# Reading a nanobody interface on a winged helix protein

The target is a winged helix DNA-binding domain-containing protein from an Acidobacteriota bacterium, possibly just one domain of it. The binder is a 116-residue nanobody, numbered sequentially rather than by an antibody scheme. All structures and binding effects here are model predictions, so experiments could tell a different story.

Target sequence: MLIVLQTGSGLFVDFDRHLTSSARLSIVAALVNNDRLSFTELKARTGLADGNLHIQTKKLEEHGYLIKTKAPRGGRSVTFFHLSTEGLGAFELHIRKLQRILDARVTLPMPVSRVEYQDASRVW

Starting nanobody: EVKLVESGGGLVQPGGSLRLSCAASGSTRPFFIMGWYRQTPGKQRDLVADILLLGEADYGDSVKGRFTISRDNTKNTVYLQMNSLKPEDTAVYYCYGYDRSGSKYWGQGTQVTVSS

A model of the two together, with the target as the first chain:
């Protein structure tokens, strides 16, 4: 997703599309401060419905941002979710991009098409 | 209480070097982002450099190639090596950081003066 961030000429910010979903961003944010979370713990922290959480964790794993491991808990094998190094790095970059938009005091840009482009001006 | 404490500013001749340091005290985990902004009188703060927890650095255009940012996560400290200093680098340099919860912190600022 591209955003115009400068007056007149525009500055484009290319967001990681895997992190522009509120569901996937919530999952990653929950894991950033917790070394591991079970499915139940992740559901509680994100508020996602079971089916959506299954789909989104699968997408994150397929992209290489999320790792699953199994470990015993209470005599049962439990699946735990972790951020990979790539997932943590992608989240850090995502946060930096957002902070740069804010710190640039975005000037309202020229009107733009929605498809691959979002409007922002007076950035950075 | 979380605090950012800067050091290393001063007066230097053009072409000289300085090394700034900024330590984050009162935090049990390394900050997500640490870095430096600078400000000259009457102007907005400009990004000098920042560095992510995993070590990815970014620089303002005017300092790229001359300044190097680094961090030591065991000391929760960020460093700015400033080489080939120019009079236009004269400014108050502010350490800043974002902790793991997203709270933003600023240092008190340290003056860097480049003058012949």
């Amino acid at each position: 997703m591209l955003i115009v961030l400068q007056t007149g000429s525009g500055l484009f910010v290319d967001f990681d599309r895997h992190l522009t979903s509120s569901a996937r961003l919530s999952i990653v944010a929950a894991l950033v401060n917790n070394d591991r979370l079970s499915f139940t713990e992740l559901k509680a922290r994100t508020g996602l419905a079971d089916g959506n959480l299954h789909i989104q964790t699968k997408k994150l794993e397929e992209h290489g941002y999320l790792i699953k491991t199994k470990a015993p808990r209470g005599g049962r094998s439990v699946t735990f979710f972790h951020l990979s190094t790539e997932g943590l790095g992608a989240f850090e970059l995502h946060i930096r991009k957002l902070q740069r938009i804010l710190d640039a005091r975005v000037t309202l840009p020229m009107p733009v098409s929605r498809v691959e482009y979002q409007d922002a001006s007076r950035v950075w | 209480e979380v605090k950012l404490v800067e050091s290393g500013g001063g007066l230097v001749q053009p072409g000289g070097s300085l090394r700034l340091s900024c330590a984050a005290s009162g935090s049990t985990r390394p900050f997500f982002i640490m870095g430096w902004y600078r400000q000259t009188p009457g102007k907005q703060r400009d990004l000098v450099a920042d560095i992510l927890l995993l070590g990815e650095a970014d620089y303002g255009d005017s300092v790229k190639g001359r300044f190097t940012i680094s961090r030591d996560n065991t000391k929760n400290t960020v460093y700015l090596q400033m080489n080939s200093l120019k009079p236009e680098d004269t400014a108050v340099y502010y350490c800043y950081g974002y902790d793991r919860s997203g709270s933003k912190y600023w240092g008190q600022g340290t003056q860097v003066t480049v003058s012949s």

The starting design sits mainly against the target helix carrying E92, R96 and R100. In the binder's CDR2 loop, leucines 52 to 54 rest on this helix, while D50 and D58 form salt bridges with its arginines. CDR1 places F32 against target V32 and F91, and CDR3 uses its own R100 to hydrogen-bond with target V32 and N33.

Each mutant is built on the baseline, the best design so far, and compared with it. Mutations always refer to the binder.

## 1. I51R

I51R is favored by the calculation and becomes the baseline. This CDR2 position only grazes target R96, whether it holds isoleucine or arginine, so its own contacts don't explain the gain. The pose shifts, however. Binder F32 reaches target L88, and framework Y37 gains contacts with target Q99 and D103, while binder K104 loses its salt bridge to D103. The benefit may come from this reseating.

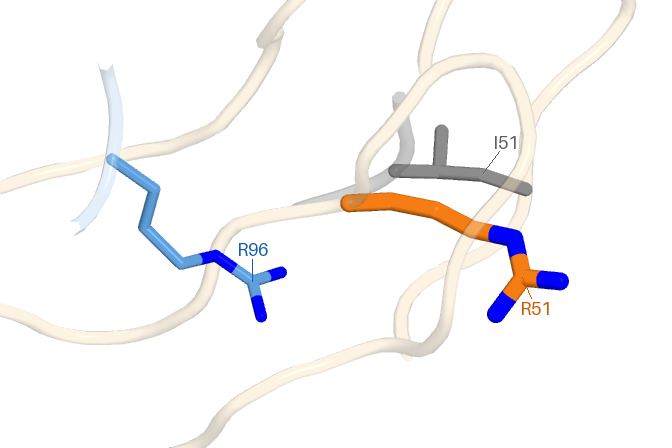
I51R beside target R96, with the old side chain in gray, the new one in orange and target residues in blue. Dashes in these pictures mark polar contacts in a single prediction; the description keeps to bonds found in a majority of the models.

## 2. F32L + S101N

The calculation strongly favors F32L + S101N, and both mutations carry forward. In CDR1, the smaller leucine keeps the hydrophobic contacts with target V32 and F91 but gives up L88 and E92. In CDR3, serine hardly reached target N33, whereas the longer asparagine hydrogen-bonds to it. Binder R100 also settles against target V32. A better fit and a new polar contact are both plausible contributors.

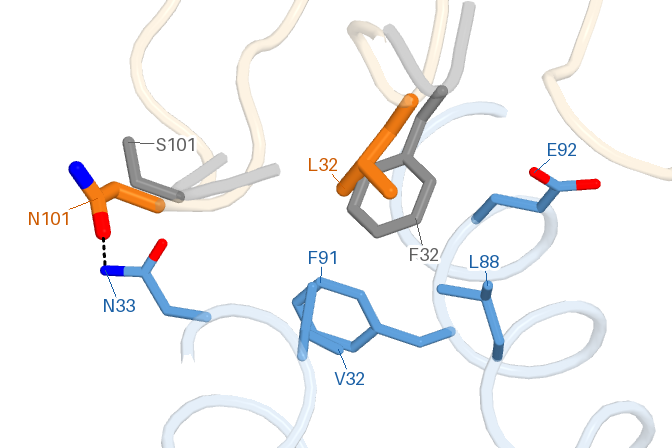
F32L and S101N with target V32, N33, L88, F91 and E92.

## 3. S103N

S103N leaves the prediction essentially unchanged, so the baseline stays. Neither serine nor asparagine at this CDR3 position holds a lasting contact with the target, which probably explains why the swap matters so little.

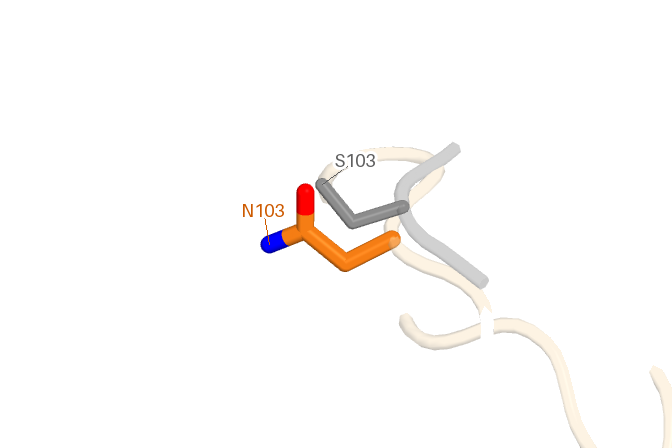
S103N, with no target residue near enough to draw.

## 4. A57T + S103N

Together, A57T + S103N are strongly disfavored. Since S103N alone was neutral, suspicion falls on A57T in CDR2. Both alanine and threonine merely brush target R96, but their neighbors change: binder G55 loses its backbone hydrogen bond to target E92, and binder E56 gains a salt bridge to R96. The branched threonine may disturb the loop's shape.

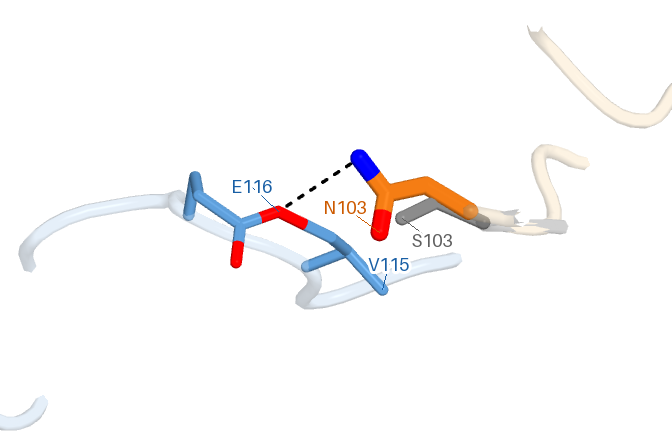
S103N with target V115 and E116, the old binder overlaid on the new pose.

## 5. L53Y

With L53Y, the calculation shows no real preference, and leucine stays. This CDR2 position hydrogen-bonds to target E92 through its backbone, which tyrosine does equally. The ring adds packing against target L88, but binder R100 loses its hydrogen bond to the backbone of target V32. The two effects may cancel.

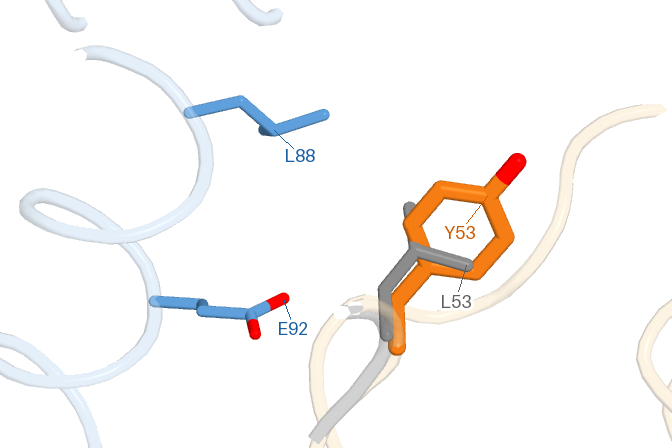
L53Y next to target L88 and E92.

## 6. R51K + Y98I

R51K + Y98I is favored, giving a new baseline with both mutations. Lysine at 51 keeps the positive charge and remains at the fringe of target R96. The visible change is in CDR3, where tyrosine lay against target I95 and Q99 and hydrogen-bonded to Q99. Isoleucine instead meets V123 and W124 at the target's C-terminus. That hydrophobic pairing is an appealing explanation, though neither mutation is tested alone.

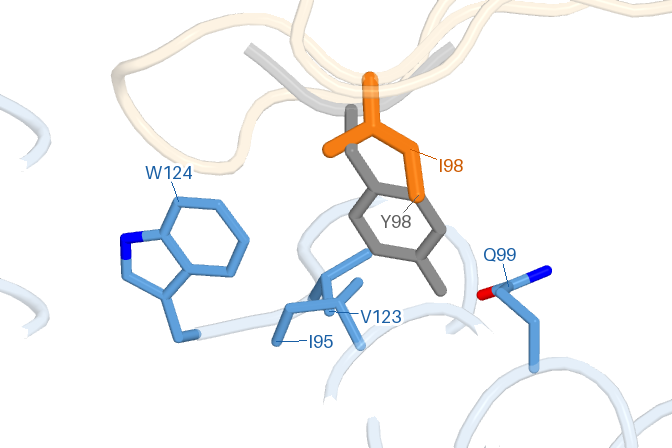
Y98I among target I95, Q99, V123 and W124.

## 7. L52F + R100S

The calculation comes out heavily against L52F + R100S. No reliable pose emerges, so only the old contacts can guide us. Binder L52 nestled among target E92, L93 and R96, where a phenyl ring may be too bulky. Binder R100 lay against target V32 and hydrogen-bonded to its backbone, a reach that serine lacks. Either change could be responsible.

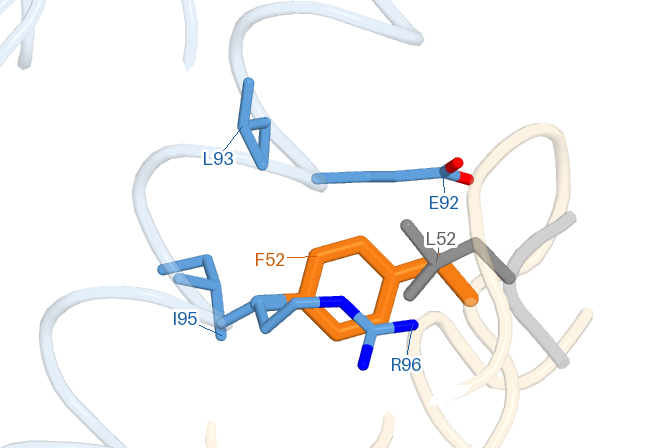
L52F with target E92, L93, I95 and R96.

## 8. D50T + L54V

D50T + L54V is also strongly disfavored. Binder D50 formed salt bridges with both target R96 and R100, while neutral threonine manages only a hydrogen bond to R96. At 54, the shorter valine keeps target L88 and E92 but misses T85. Binder L32 and R100 also stop packing against target V32. Losing the charge pairing looks costly, but the pair leaves its share uncertain.

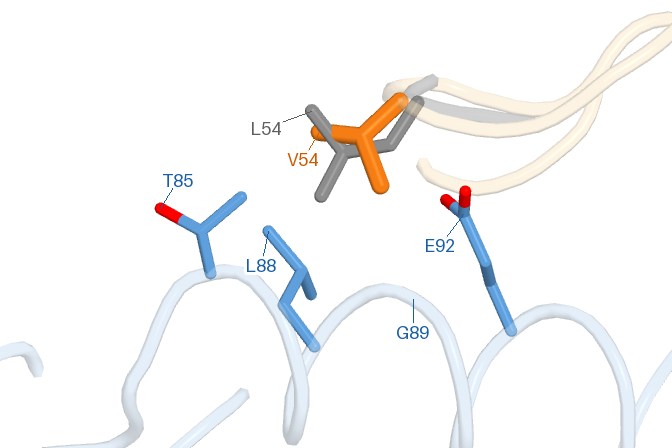
L54V with target T85, L88, G89 and E92.

## 9. S103P + K104Y

S103P + K104Y is disfavored by the calculation. In the baseline, binder K104 pairs backbone to backbone with target S121. The mutant shifts pose, with tyrosine pairing with target E116 instead and contacting Q99 and Q118. Position 103 remains peripheral, though proline may constrain CDR3. The new contacts apparently fail to make up for the old arrangement along the target's tail.

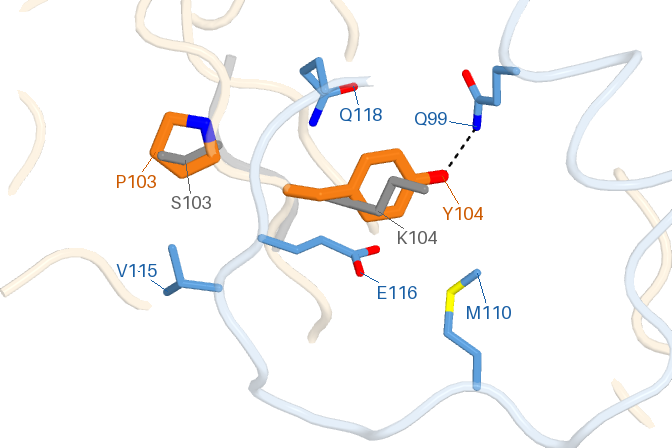
S103P and K104Y with target Q99, M110, V115, E116 and Q118, the old binder overlaid on the new pose.

## 10. L54A

On its own, L54A is disfavored. Alanine preserves the backbone hydrogen bond to target E92 but loses leucine's packing against T85, L88 and E92. With no second mutation involved, this is good evidence that the side chain at 54 contributes to predicted binding, probably by covering that patch of helix.

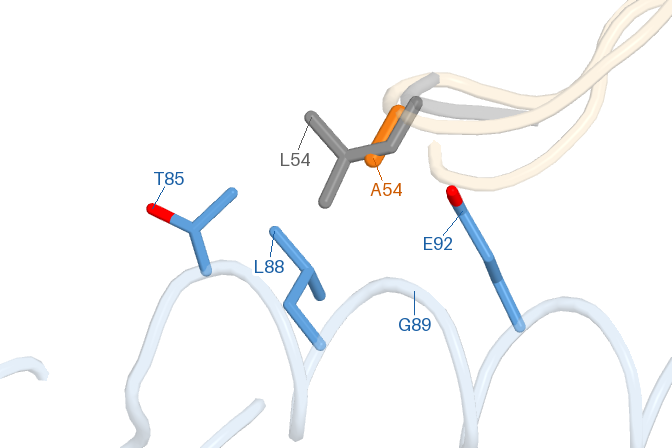
L54A facing target T85, L88, G89 and E92.

## 11. L54S + I98L

For L54S + I98L, the calculation is strongly unfavorable. Serine adds a hydrogen bond to target E92 but loses the packing at 54, and binder L53 and G55 lose their backbone bonds to E92. Leucine at 98 leaves target V123 and W124 and only skims I95. Two hydrophobic contact sites are lost at once, which may explain the size of the drop.

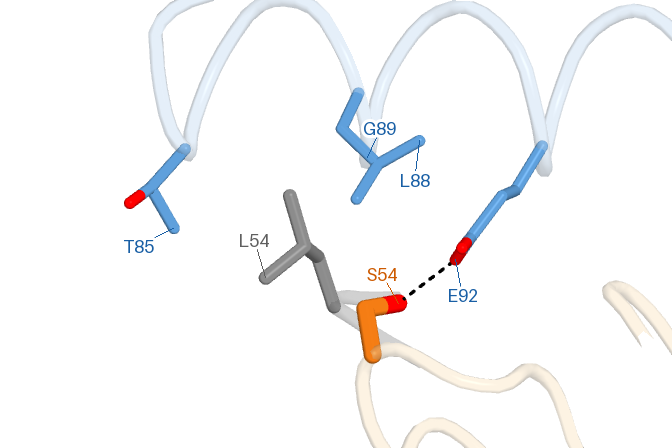
L54S beside target T85, L88, G89 and E92.

## 12. L54I + R100Y

The calculation disfavors L54I + R100Y. Isoleucine still covers target T85 and L88 and keeps the backbone bond to E92, but packs against G89 in place of E92. Tyrosine at binder position 100 abandons target V32 for N33. The lost grip on V32 may be the larger problem, although isoleucine's different branching could also matter.

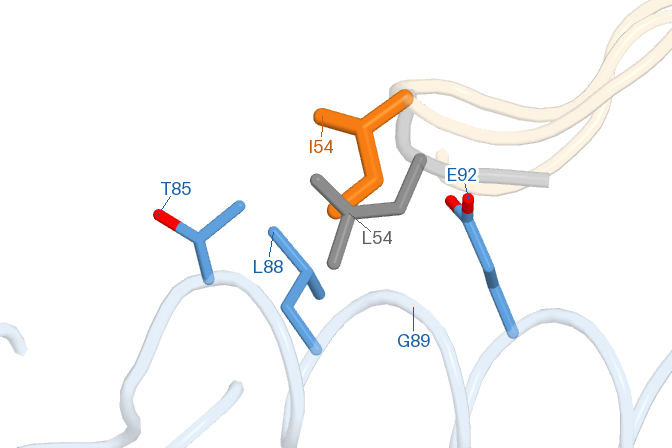
L54I against target T85, L88, G89 and E92.

## 13. R100F

R100F alone is disfavored. Phenylalanine still rests on target V32, but its ring cannot donate arginine's hydrogen bond to that residue's backbone. Nearby, binder R29 loses its bond to the backbone of target N33, and binder L32 slides from V32 toward E92 and I95. Arginine seems to suit this spot by combining a long nonpolar stem with a hydrogen-bonding tip.

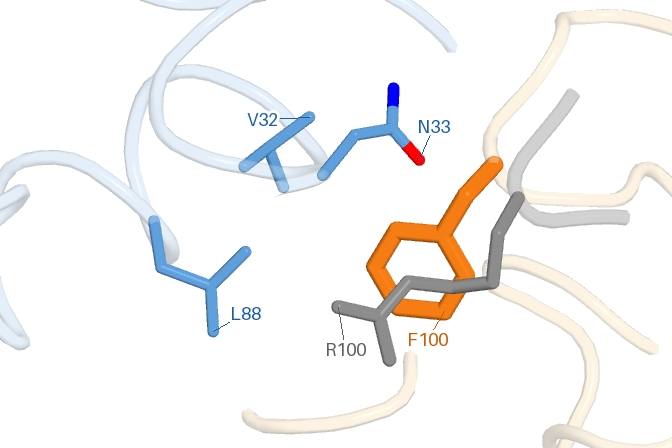
R100F with target V32, N33 and L88, the old binder overlaid on the new pose.

## 14. L32A + G102Q

L32A + G102Q is disfavored by a wide margin. Binder L32 touched target V32, F91 and W124, and alanine reaches none of them. In CDR3, glutamine packs against target I95, replacing glycine's backbone pairing with V123. The pose shifts, and binder R29 and G55 lose hydrogen bonds. Emptying a hydrophobic site is a likely cost, though the two mutations are not separated.

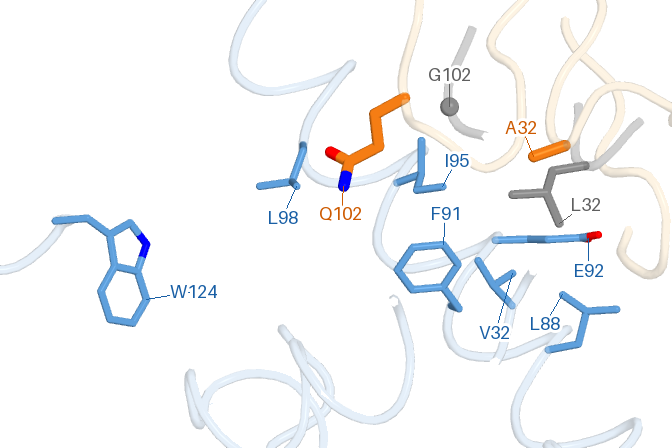
L32A and G102Q with target V32, L88, F91, E92, I95, L98 and W124.

## 15. G102T + S103D

G102T + S103D is neither favored nor disfavored, and the baseline holds. Threonine trades the backbone bond with target V123 for packing against F91, and binder I98 gains contact with target I95. Aspartate at 103 finds no stable partner. Glycine at 102 thus appears replaceable, perhaps because new packing offsets the lost bond.

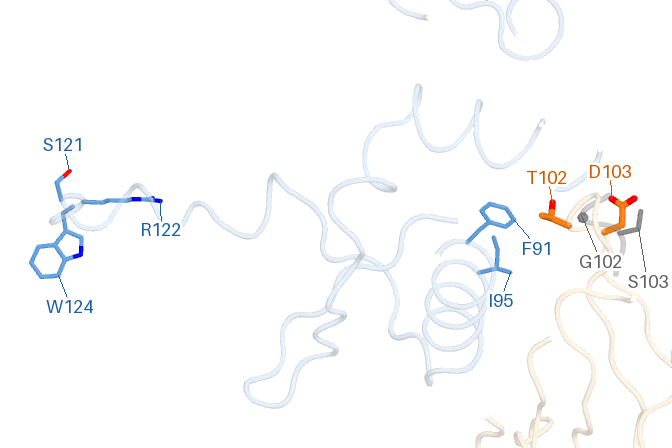
G102T and S103D near target F91, I95, S121, R122 and W124.

## 16. I33R + S103A

The calculation strongly disfavors I33R + S103A and finds no dependable pose. Binder I33, in CDR1, packed against target I95 and R96. Arginine would bring a long, positive side chain to an already positive stretch of helix. Given the tolerance seen at binder position 103, I33R is the likelier cause.

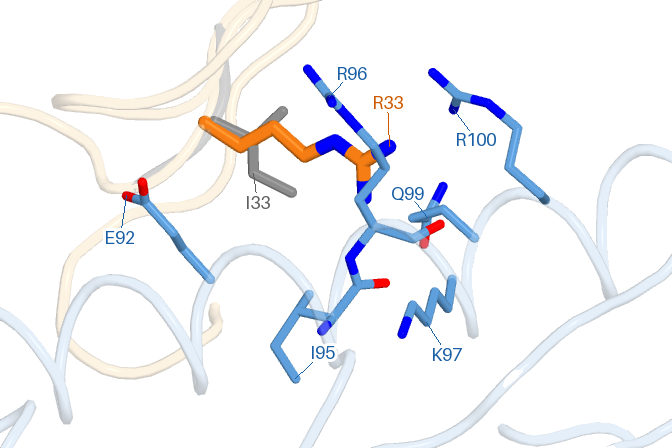
I33R with target E92, I95, R96, K97, Q99 and R100, the mutant overlaid on the earlier design's pose.

## 17. L32F + N101S

L32F + N101S, which restores two starting residues, is strongly disfavored. Phenylalanine regains target L88 and E92 but loses W124. Serine gives up asparagine's hydrogen bond and packing with target N33, along with a backbone bond to R122. This mirrors mutant 2 and supports the leucine and asparagine as a pair, without telling us which matters more.

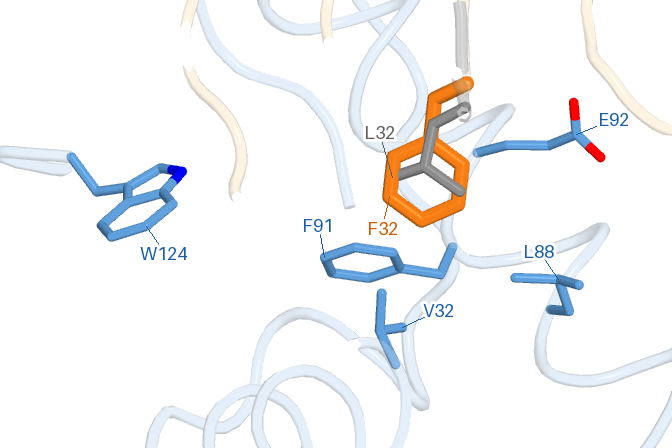
L32F with target V32, L88, F91, E92 and W124.

## What this target wants

The best design is mutant 6, which differs from the start by F32L + I51K + Y98I + S101N. The calculation strongly favors it over the starting nanobody and models its interface with confidence.

Final nanobody: EVKLVESGGGLVQPGGSLRLSCAASGSTRPFLIMGWYRQTPGKQRDLVADKLLLGEADYGDSVKGRFTISRDNTKNTVYLQMNSLKPEDTAVYYCYGIDRNGSKYWGQGTQVTVSS

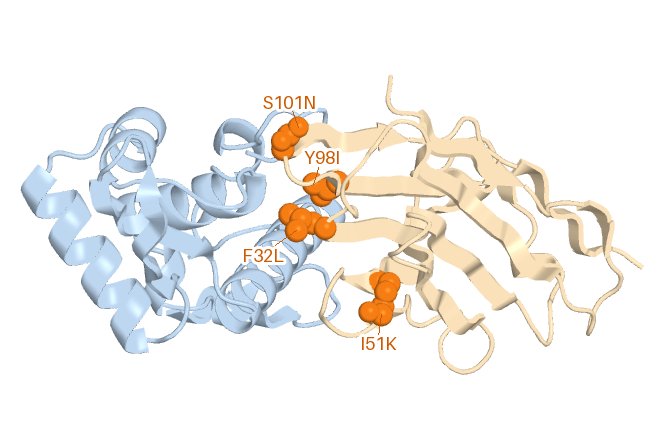
The final complex, with the target in pale blue, the binder in pale orange and side chains changed from the start as orange spheres.

Along the main helix, the predictions favor acidic residues at binder positions 50 and 58, facing target R96 and R100. They also favor aliphatic packing from binder I33, L52 and L54, with the backbone of 53 to 55 hydrogen-bonded to target E92. Beside the helix, binder L32 and I98 meet a hydrophobic surface made of target V32, F91, V123 and W124.

In CDR3, the favored design has arginine at 100 and asparagine at 101 to hydrogen-bond with target V32 and N33, while its backbone pairs with the target's tail. A basic residue at binder position 51 seems to help indirectly. Positions 53, 102 and 103 tolerate some change.

The clearest things to avoid are trimming binder L54 to alanine and replacing binder R100 with phenylalanine. Paired mutations also argue, less directly, against alanine at 32, arginine at 33, losing the charge at 50, a bulky ring at 52 and threonine at 57.